Student: This site on an archaeal carbonic anhydrase is mostly helical, with many arginines and lysines, some glutamates and a few nonpolar side chains. How does a binder suit such a mixed surface?

The target sequence is MDANESLARLREGNSRFMQGKMKGKEAVKRRKELVAGQHPFATIISCSDSRVVPEYIFDADMGEIFIIRTAGNIVGRVSLGSVEYGCAHLHTPILVVLGHEGCGAVKATCECKGECKEGNIKHIVDEVKVAAGAKNYEINASIVENVACVMRKIRRESPIISRLEKDGKLKIMGAQYFLESGQVKFL

The starting binder, a 64-residue minibinder, is QPRAENAERIRELEEQMIAIMEEVDVLRDEAEATGAYDDEEIDAQFEALKEEWFKIQDEIEALQ

Co-folded model of the target and the binder:
């Protein structure tokens, strides 16, 4: 499956989710089929927000998408390793950075203008404030810019991912999920 | 699969790639600590490390 086929599959799944026409899934049968291994068609970085559930949003069954979930859909050292695993070891032809409307991590960062220093949450704020600062801490613009910043960070800090993209083996895309409509818009 | 005659050279090259990734880690920590995420000099250093990594990967692939 190439990147364009994977993207079409994501778009079709999101369309079914939006229309309430999600396919039936047989969890017991599926988990048994996957004992030998997983073969996802996409790697998704998404927010930990409990309303953002990529398998629902894309109407994906168990084992079909590989997910990295962090508050604010950002990556650090360990989570970047998970991204590399999905793209380089599981060979997904597409990597999607999925932001969302109403992102709490971005909103909090904008409200404190990047000055929140609570425990390890400050590391999330420090990542997000790059985008938030560039957009003058305007929440909606910062949500979209944060997706772009994450993509740039991945390309900058991962020779593995950059090599896959350069060789045409991986397509890296940004997207935004809208809570009310259920729509994913690819940027 | 690596040819047996090239296994030692590939191992040496893999060690160099590990060293490059260690430099990437140090540079990332430095950029995070200083807030220099949009710094052109920092970006240039990352690019140089990536180009070096790419050359080593090319050499490994040629030996396999």
């Amino acid at each position: 499956m190439d990147a364009n086929e994977s993207l079409a599959r994501l778009r079709e799944g999101n369309s079914r989710f939006m229309q309430g026409k999600m396919k039936g899934k047989e969890a017991v049968k599926r988990r048994k089929e996957l004992v030998a291994g997983q073969h996802p068609f996409a790697t998704i970085i998404s927010c930990s927000d409990s309303r953002v559930v990529p398998e629902y949003i894309f109407d994906a069954d168990m084992g079909e998408i590989f997910i990295i979930r962090t508050a604010g859909n950002i990556v650090g050292r360990v989570s970047l390793g998970s991204v590399e695993y999905g793209c380089a070891h599981l060979h997904t032809p597409i990597l999607v950075v999925l932001g969302h409307e109403g992102c709490g991590a971005v909103k909090a960062t904008c409200e404190c203008k990047g000055e929140c220093k609570e425990g390890n949450i400050k590391h999330i704020v420090d990542e997000v404030k790059v985008a938030a600062g560039a957009k003058n801490y305007e929440i909606n613009a910062s949500i979209v810019e944060n997706v772009a910043c994450v993509m740039r960070k991945i390309r900058r800090e991962s020779p593995i991912i950059s090599r896959l993209e350069k060789d045409g083996k991986l397509k890296i895309m940004g997207a935004q999920y809208f809570l009310e409509s259920g729509q994913v818009k690819f940027l | 699969q690596p040819r047996a005659e090239n296994a030692e050279r590939i191992r040496e090259l893999e060690e160099q790639m590990i060293a490059i990734m260690e430099e990437v880690d140090v540079l990332r920590d430095e950029a995070e600590a200083t807030g220099a995420y949009d710094d052109e000099e920092i970006d240039a250093q990352f690019e140089a490390l990536k180009e070096e990594w790419f050359k080593i990967q090319d050499e490994i692939e040629a030996l396999q």

Tutor: It has to pair charges, satisfy polar groups and cover nonpolar patches, all at once. Every structure and outcome here is a computed prediction rather than a measurement. Each step makes replacements in the parent, the best binder so far.

Student: Is A36→P + F54→Y + Q57→R a predicted gain or loss for binding?

Tutor: A loss. In the binder's loop, P36 reaches target V130. On its second helix, Y54 keeps the phenylalanine's contact with target P159 and R163 but loses S162 and K166. R57 withdraws from R163, possibly through charge repulsion. The parent stays.

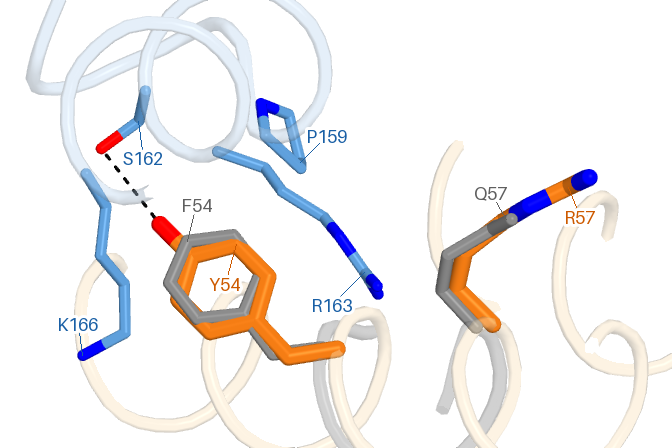
F54→Y + Q57→R near target P159, S162, R163 and K166, with old side chains gray, new ones orange and target residues blue. Throughout, dashed lines are the polar contacts of just the one model drawn; only those that persist from model to model count as bonds in the text.

Student: Would one expect M21→Q + R28→V + D58→K to bind less well than the parent?

Tutor: Yes, far weaker binding is predicted, with no reliable placement on the target. In the parent, M21 touches target P159, while R28 and D58 form salt bridges with target E157 and R163. Losing those pairings may matter, but the effects cannot be separated.

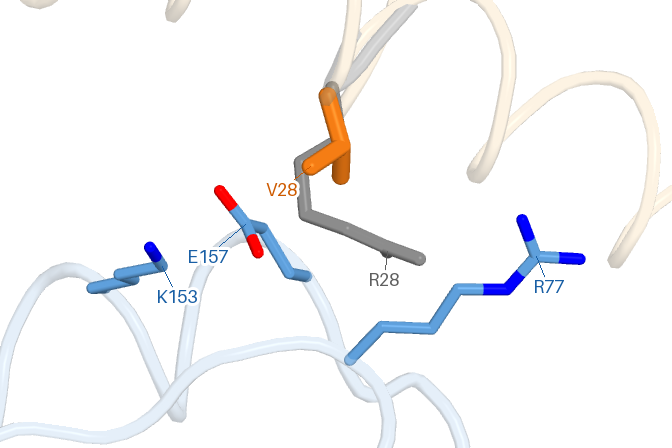
R28→V, overlaid on the parent's pose, near target R77, K153 and E157.

Student: How does D43→F + D58→N compare with the parent in predicted affinity?

Tutor: It falls far short, and its position is uncertain. Both aspartates, on the second helix, pair with target arginines, R156 and R163. Neutral side chains presumably leave those charges uncompensated.

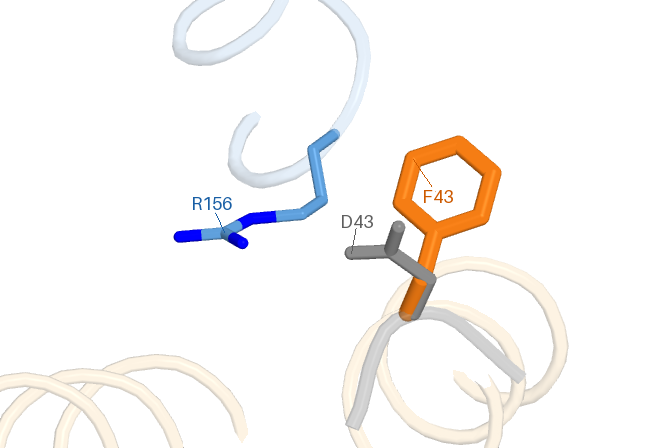
D43→F, overlaid on the parent's pose, beside target R156.

Student: True or false: D25→Y + D43→I + F54→D is predicted to cost binding.

Tutor: True, and heavily; no trustworthy complex emerges. The replacements remove salt bridges to target R77 and R156, plus the ring covering target P159. Any of these could contribute.

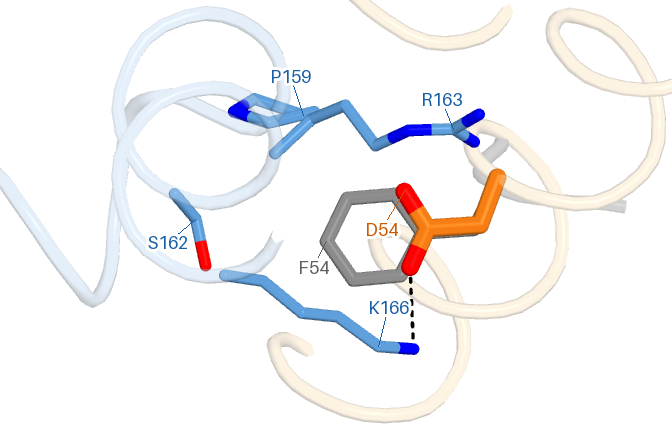
F54→D near target P159, S162, R163 and K166.

Student: Would D25→Y + K50→H be a modelled gain or loss?

Tutor: A gain, so this becomes the parent. Y25, on the first helix, rests against target R77 without the old salt bridge. H50, on the second, keeps the lysine's contacts with target P159 and S162, shifts its backbone hydrogen bond from R155 to R156, and also lies against R156. A largely neutral ring may suit this positive neighborhood better, though the two replacements share the credit.

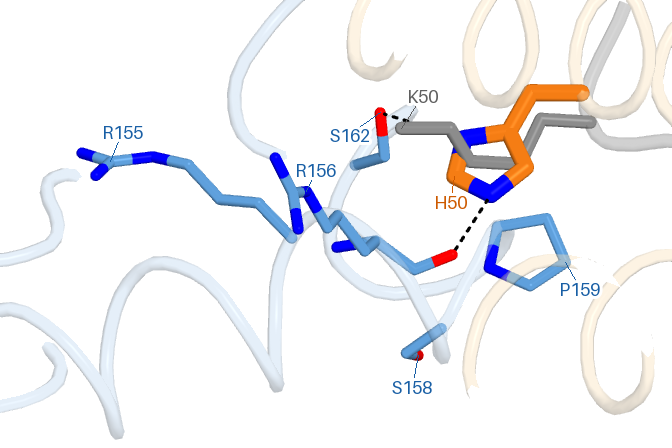
K50→H among target R155, R156, S158, P159 and S162.

Student: Is Y37→F + F46→V expected to bind less well than the parent?

Tutor: Yes, weaker binding is predicted. Without its hydroxyl, loop residue 37 loses a hydrogen bond to target E145, along with contact to A134, C149 and R152. The hydroxyl may hold the ring in place, but the smaller V46, still against target R156, could also be responsible.

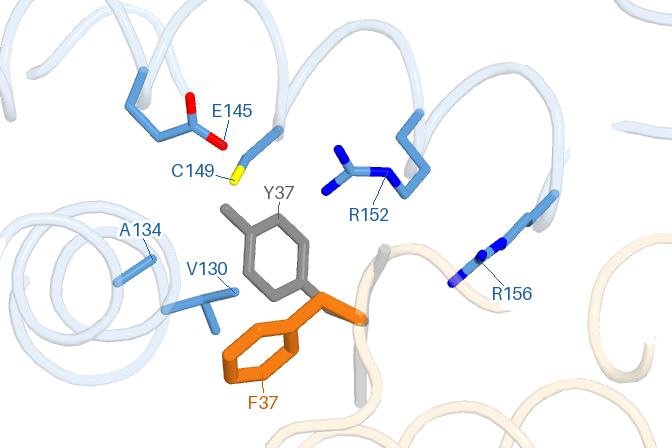
Y37→F near target V130, A134, E145, C149, R152 and R156.

Student: Where does D38→T + H50→L + E51→R stand in computed affinity?

Tutor: Far below the parent, with no dependable binding arrangement. The binder gives up salt bridges from D38 to target R152 and from E51 to target K166, and leucine cannot make the side-chain hydrogen bonds of histidine.

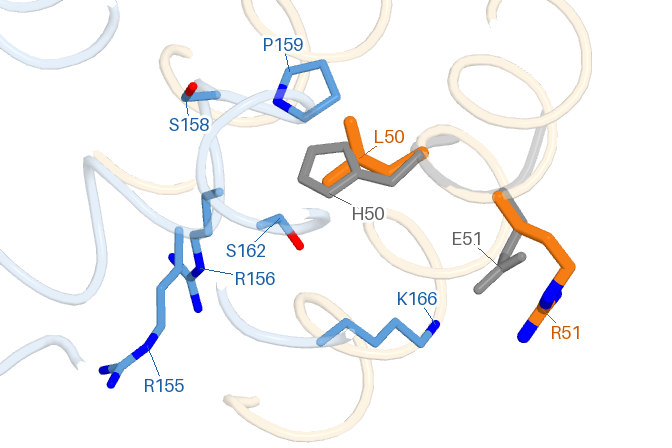
H50→L + E51→R, overlaid on the parent's pose, near target R156, P159, S162 and K166.

Student: True or false: the prediction has D38→Y + Q57→D losing binding.

Tutor: False; predicted binding is retained, and the parent stays. Y38 trades the salt bridge with target R152 for a hydrogen bond to E145, and touches A134 and R152. D57 turns a hydrogen bond with target R163 into a salt bridge. These exchanges may balance.

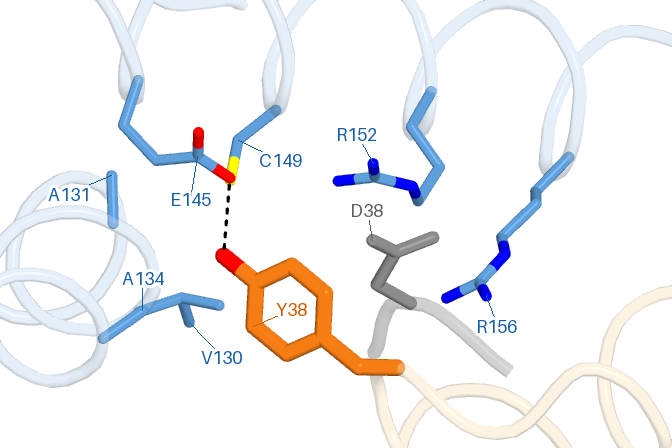
D38→Y near target A134, E145 and R152.

Student: Is W53→Q + Q57→E + D58→Y a computed gain or loss?

Tutor: A large loss, leaving the binder's placement in doubt. The parent's W53 covers target P159 and I160, a nonpolar patch that glutamine probably suits poorly. D58's salt bridge with target R163 goes too, and adding an acid at 57 does not rescue the combination.

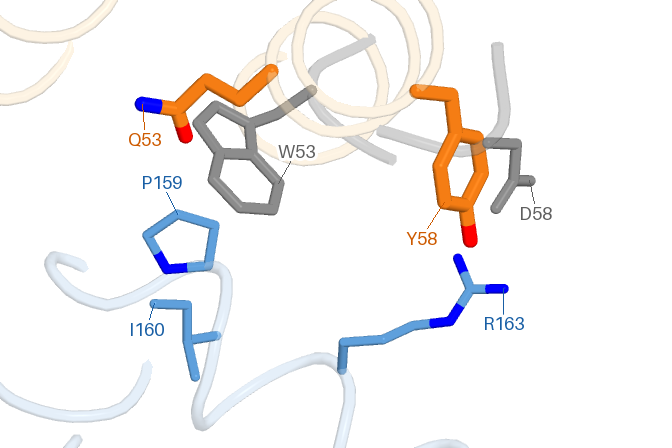
W53→Q + D58→Y near target P159, I160 and R163.

Student: Would one expect M21→Q + V24→I + R28→S to weaken binding?

Tutor: No, better binding is expected, and this is the new parent. Along the first helix, Q21 exchanges contact with target P159 for a hydrogen bond to the E157 backbone. I24 fits against E157 and P159, where valine only grazed the target. S28 hydrogen-bonds to E157 in place of a salt bridge, removing a positive charge near target R77 and K153. That relief may help, though no replacement is isolated.

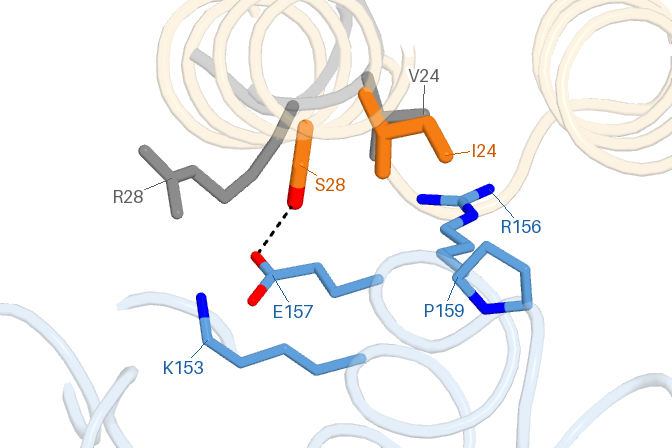
R28→S + V24→I near target K153, R156, E157 and P159.

Student: How does I18→A + E32→K compare in modelled affinity?

Tutor: It matches the parent closely and is not kept. Binder position 18 has no lasting target contact. E32 pairs with target K153 but sits near E127; K32 pairs with E127 but sits near K153. Either charge seems to meet both attraction and repulsion.

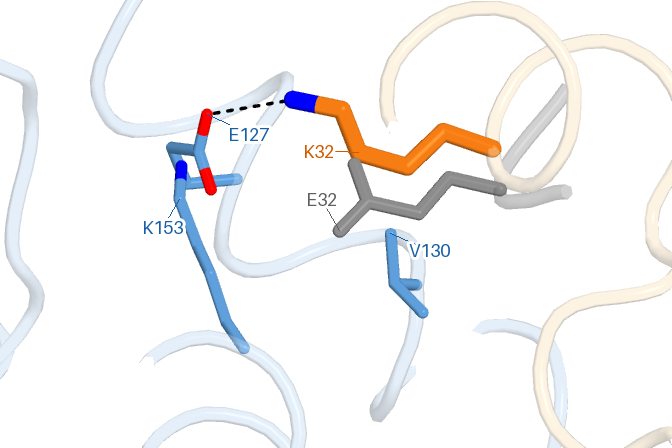
E32→K near target E127, V130 and K153.

Student: True or false: A7→R + K55→A carries a predicted cost in binding.

Tutor: False; predicted binding holds about level. Neither position engages the target steadily, before or after, which probably explains it. The parent stays.

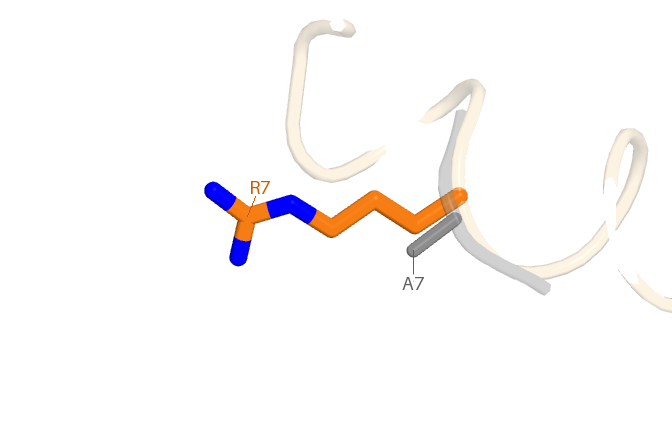
A7→R, with no target residue near enough to show.

Student: Would S28→K + I42→D be a predicted gain or loss?

Tutor: A loss. K28 still touches target E157 but loses the serine's hydrogen bond and forms no salt bridge. D42, like the isoleucine, only brushes target R156. Binder E32 and Y37 also lose contact with target V130, so the longer lysine may be nudging the binder out of place.

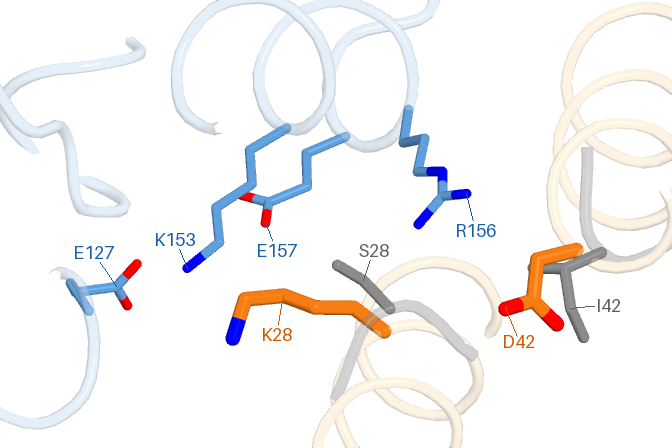
S28→K + I42→D near target E127, K153, R156 and E157.

Student: Is E32→K + F54→N expected to bind less well?

Tutor: No, comparable binding is expected, and the parent stays. K32 again switches partners from target K153 to E127. N54 keeps target R163 but lets go of P159, and hydrogen bonds from binder H50 and Q57 vanish. The contacts do not explain why this costs so little.

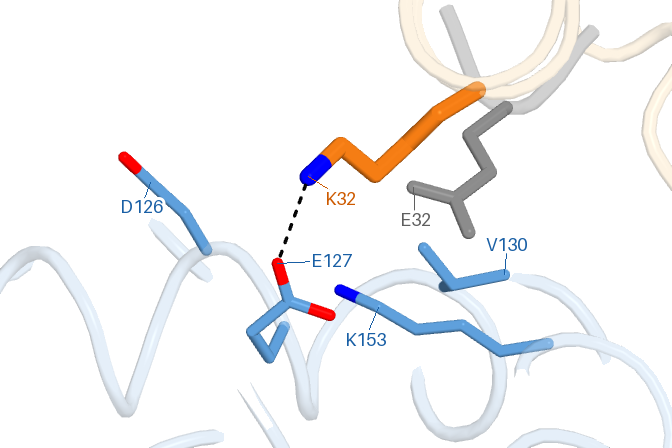
E32→K near target D126, E127, V130 and K153.

Student: How does I24→Q + D39→T + H50→L fare in predicted affinity?

Tutor: It falls far short of the parent. L50 touches target P159 but loses the hydrogen bonds to R156 and S162. Q24 loses target E157, as do binder Q21 and Y25, and T39 gives up a marginal contact with R156. Both steps containing L50 fare badly, which casts suspicion on it without isolating it.

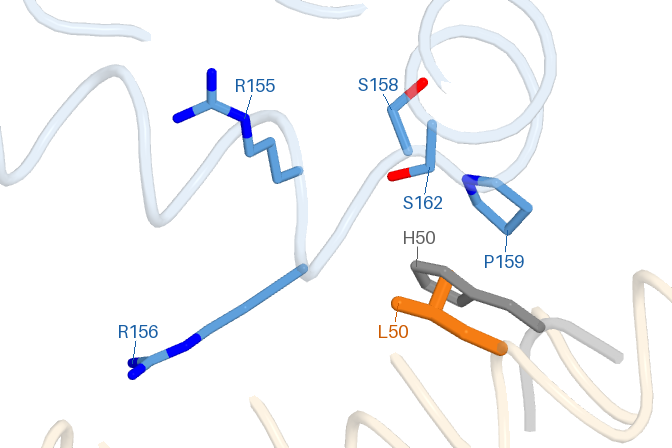
H50→L near target R156, P159 and S162.

Student: True or false: S28→A + E51→K + D58→N lowers modelled binding.

Tutor: True, modelled binding drops. A28 stays against target E157 but cannot hydrogen-bond through its side chain. K51 and N58 lose their salt bridges to target K166 and R163, and nothing takes their place, which plausibly contributes.

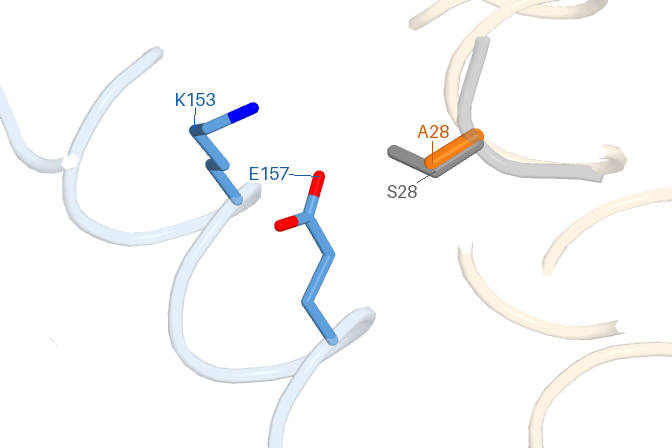
S28→A near target K153 and E157.

Student: Is Y37→E + F54→N a computed gain or loss?

Tutor: Neither, so the parent stays. E37 gives up target A134, E145 and C149 but forms salt bridges with R152 and R156, while N54 again loses P159. Charge pairing may make up for the tyrosine's contacts in a way that phenylalanine cannot.

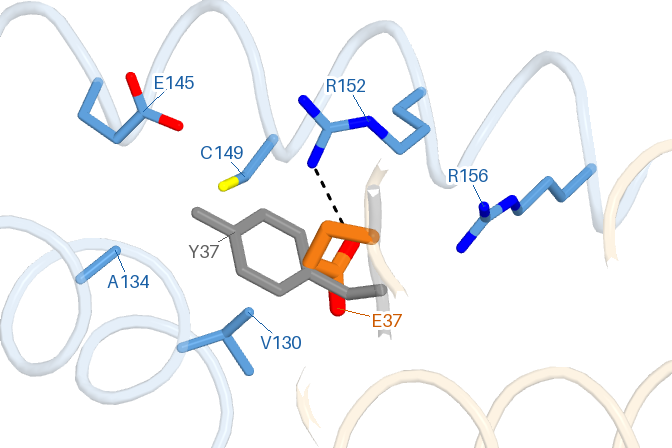
Y37→E near target V130, E145, R152 and R156.

Student: Is weaker binding predicted for A36→D + D38→E?

Tutor: No, similar binding is predicted, and the parent stays. In the loop, D36 loses only a glancing contact with target R156. E38 preserves the salt bridge with R152, though it comes near the negative E145. The main pairing survives, which probably accounts for the result.

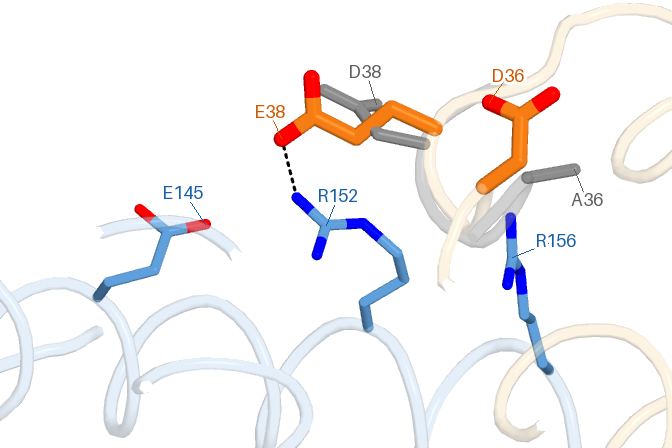
D38→E + A36→D near target E145, R152 and R156.

Student: Which design is best overall?

Tutor: The one carrying M21→Q + V24→I + D25→Y + R28→S + K50→H. It is predicted to bind far better than the start, with a confidently modelled interface.

Its sequence is QPRAENAERIRELEEQMIAIQEEIYVLSDEAEATGAYDDEEIDAQFEALHEEWFKIQDEIEALQ

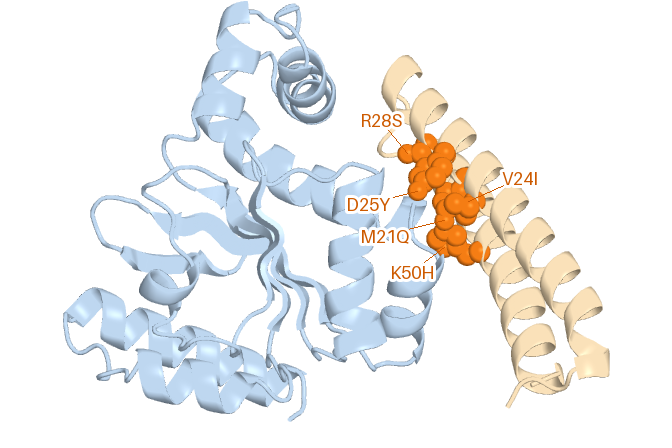
The final complex, with the target pale blue, the binder pale orange and side chains that differ from the start as orange spheres.

Student: What does this target want from a binder?

Tutor: The predictions favor acids facing its positive residues: binder D43 at R156, D58 at R163, and E47 and E51 at K166. They favor nonpolar cover for target P159 and I160 from binder I24 and W53, with H50 adding hydrogen bonds alongside. Around target E157 they favor neutral partners, Q21 and a small S28, with Y25 reaching R77. Binder position 37 suits tyrosine or glutamate, while 32 and 38 allow some variety and 54 tolerates asparagine.

They argue against removing the acids at 43, 51 or 58, putting leucine at 50, or giving up the serine at 28 or the tryptophan at 53. Every step changes several residues, so each of these preferences remains an inference.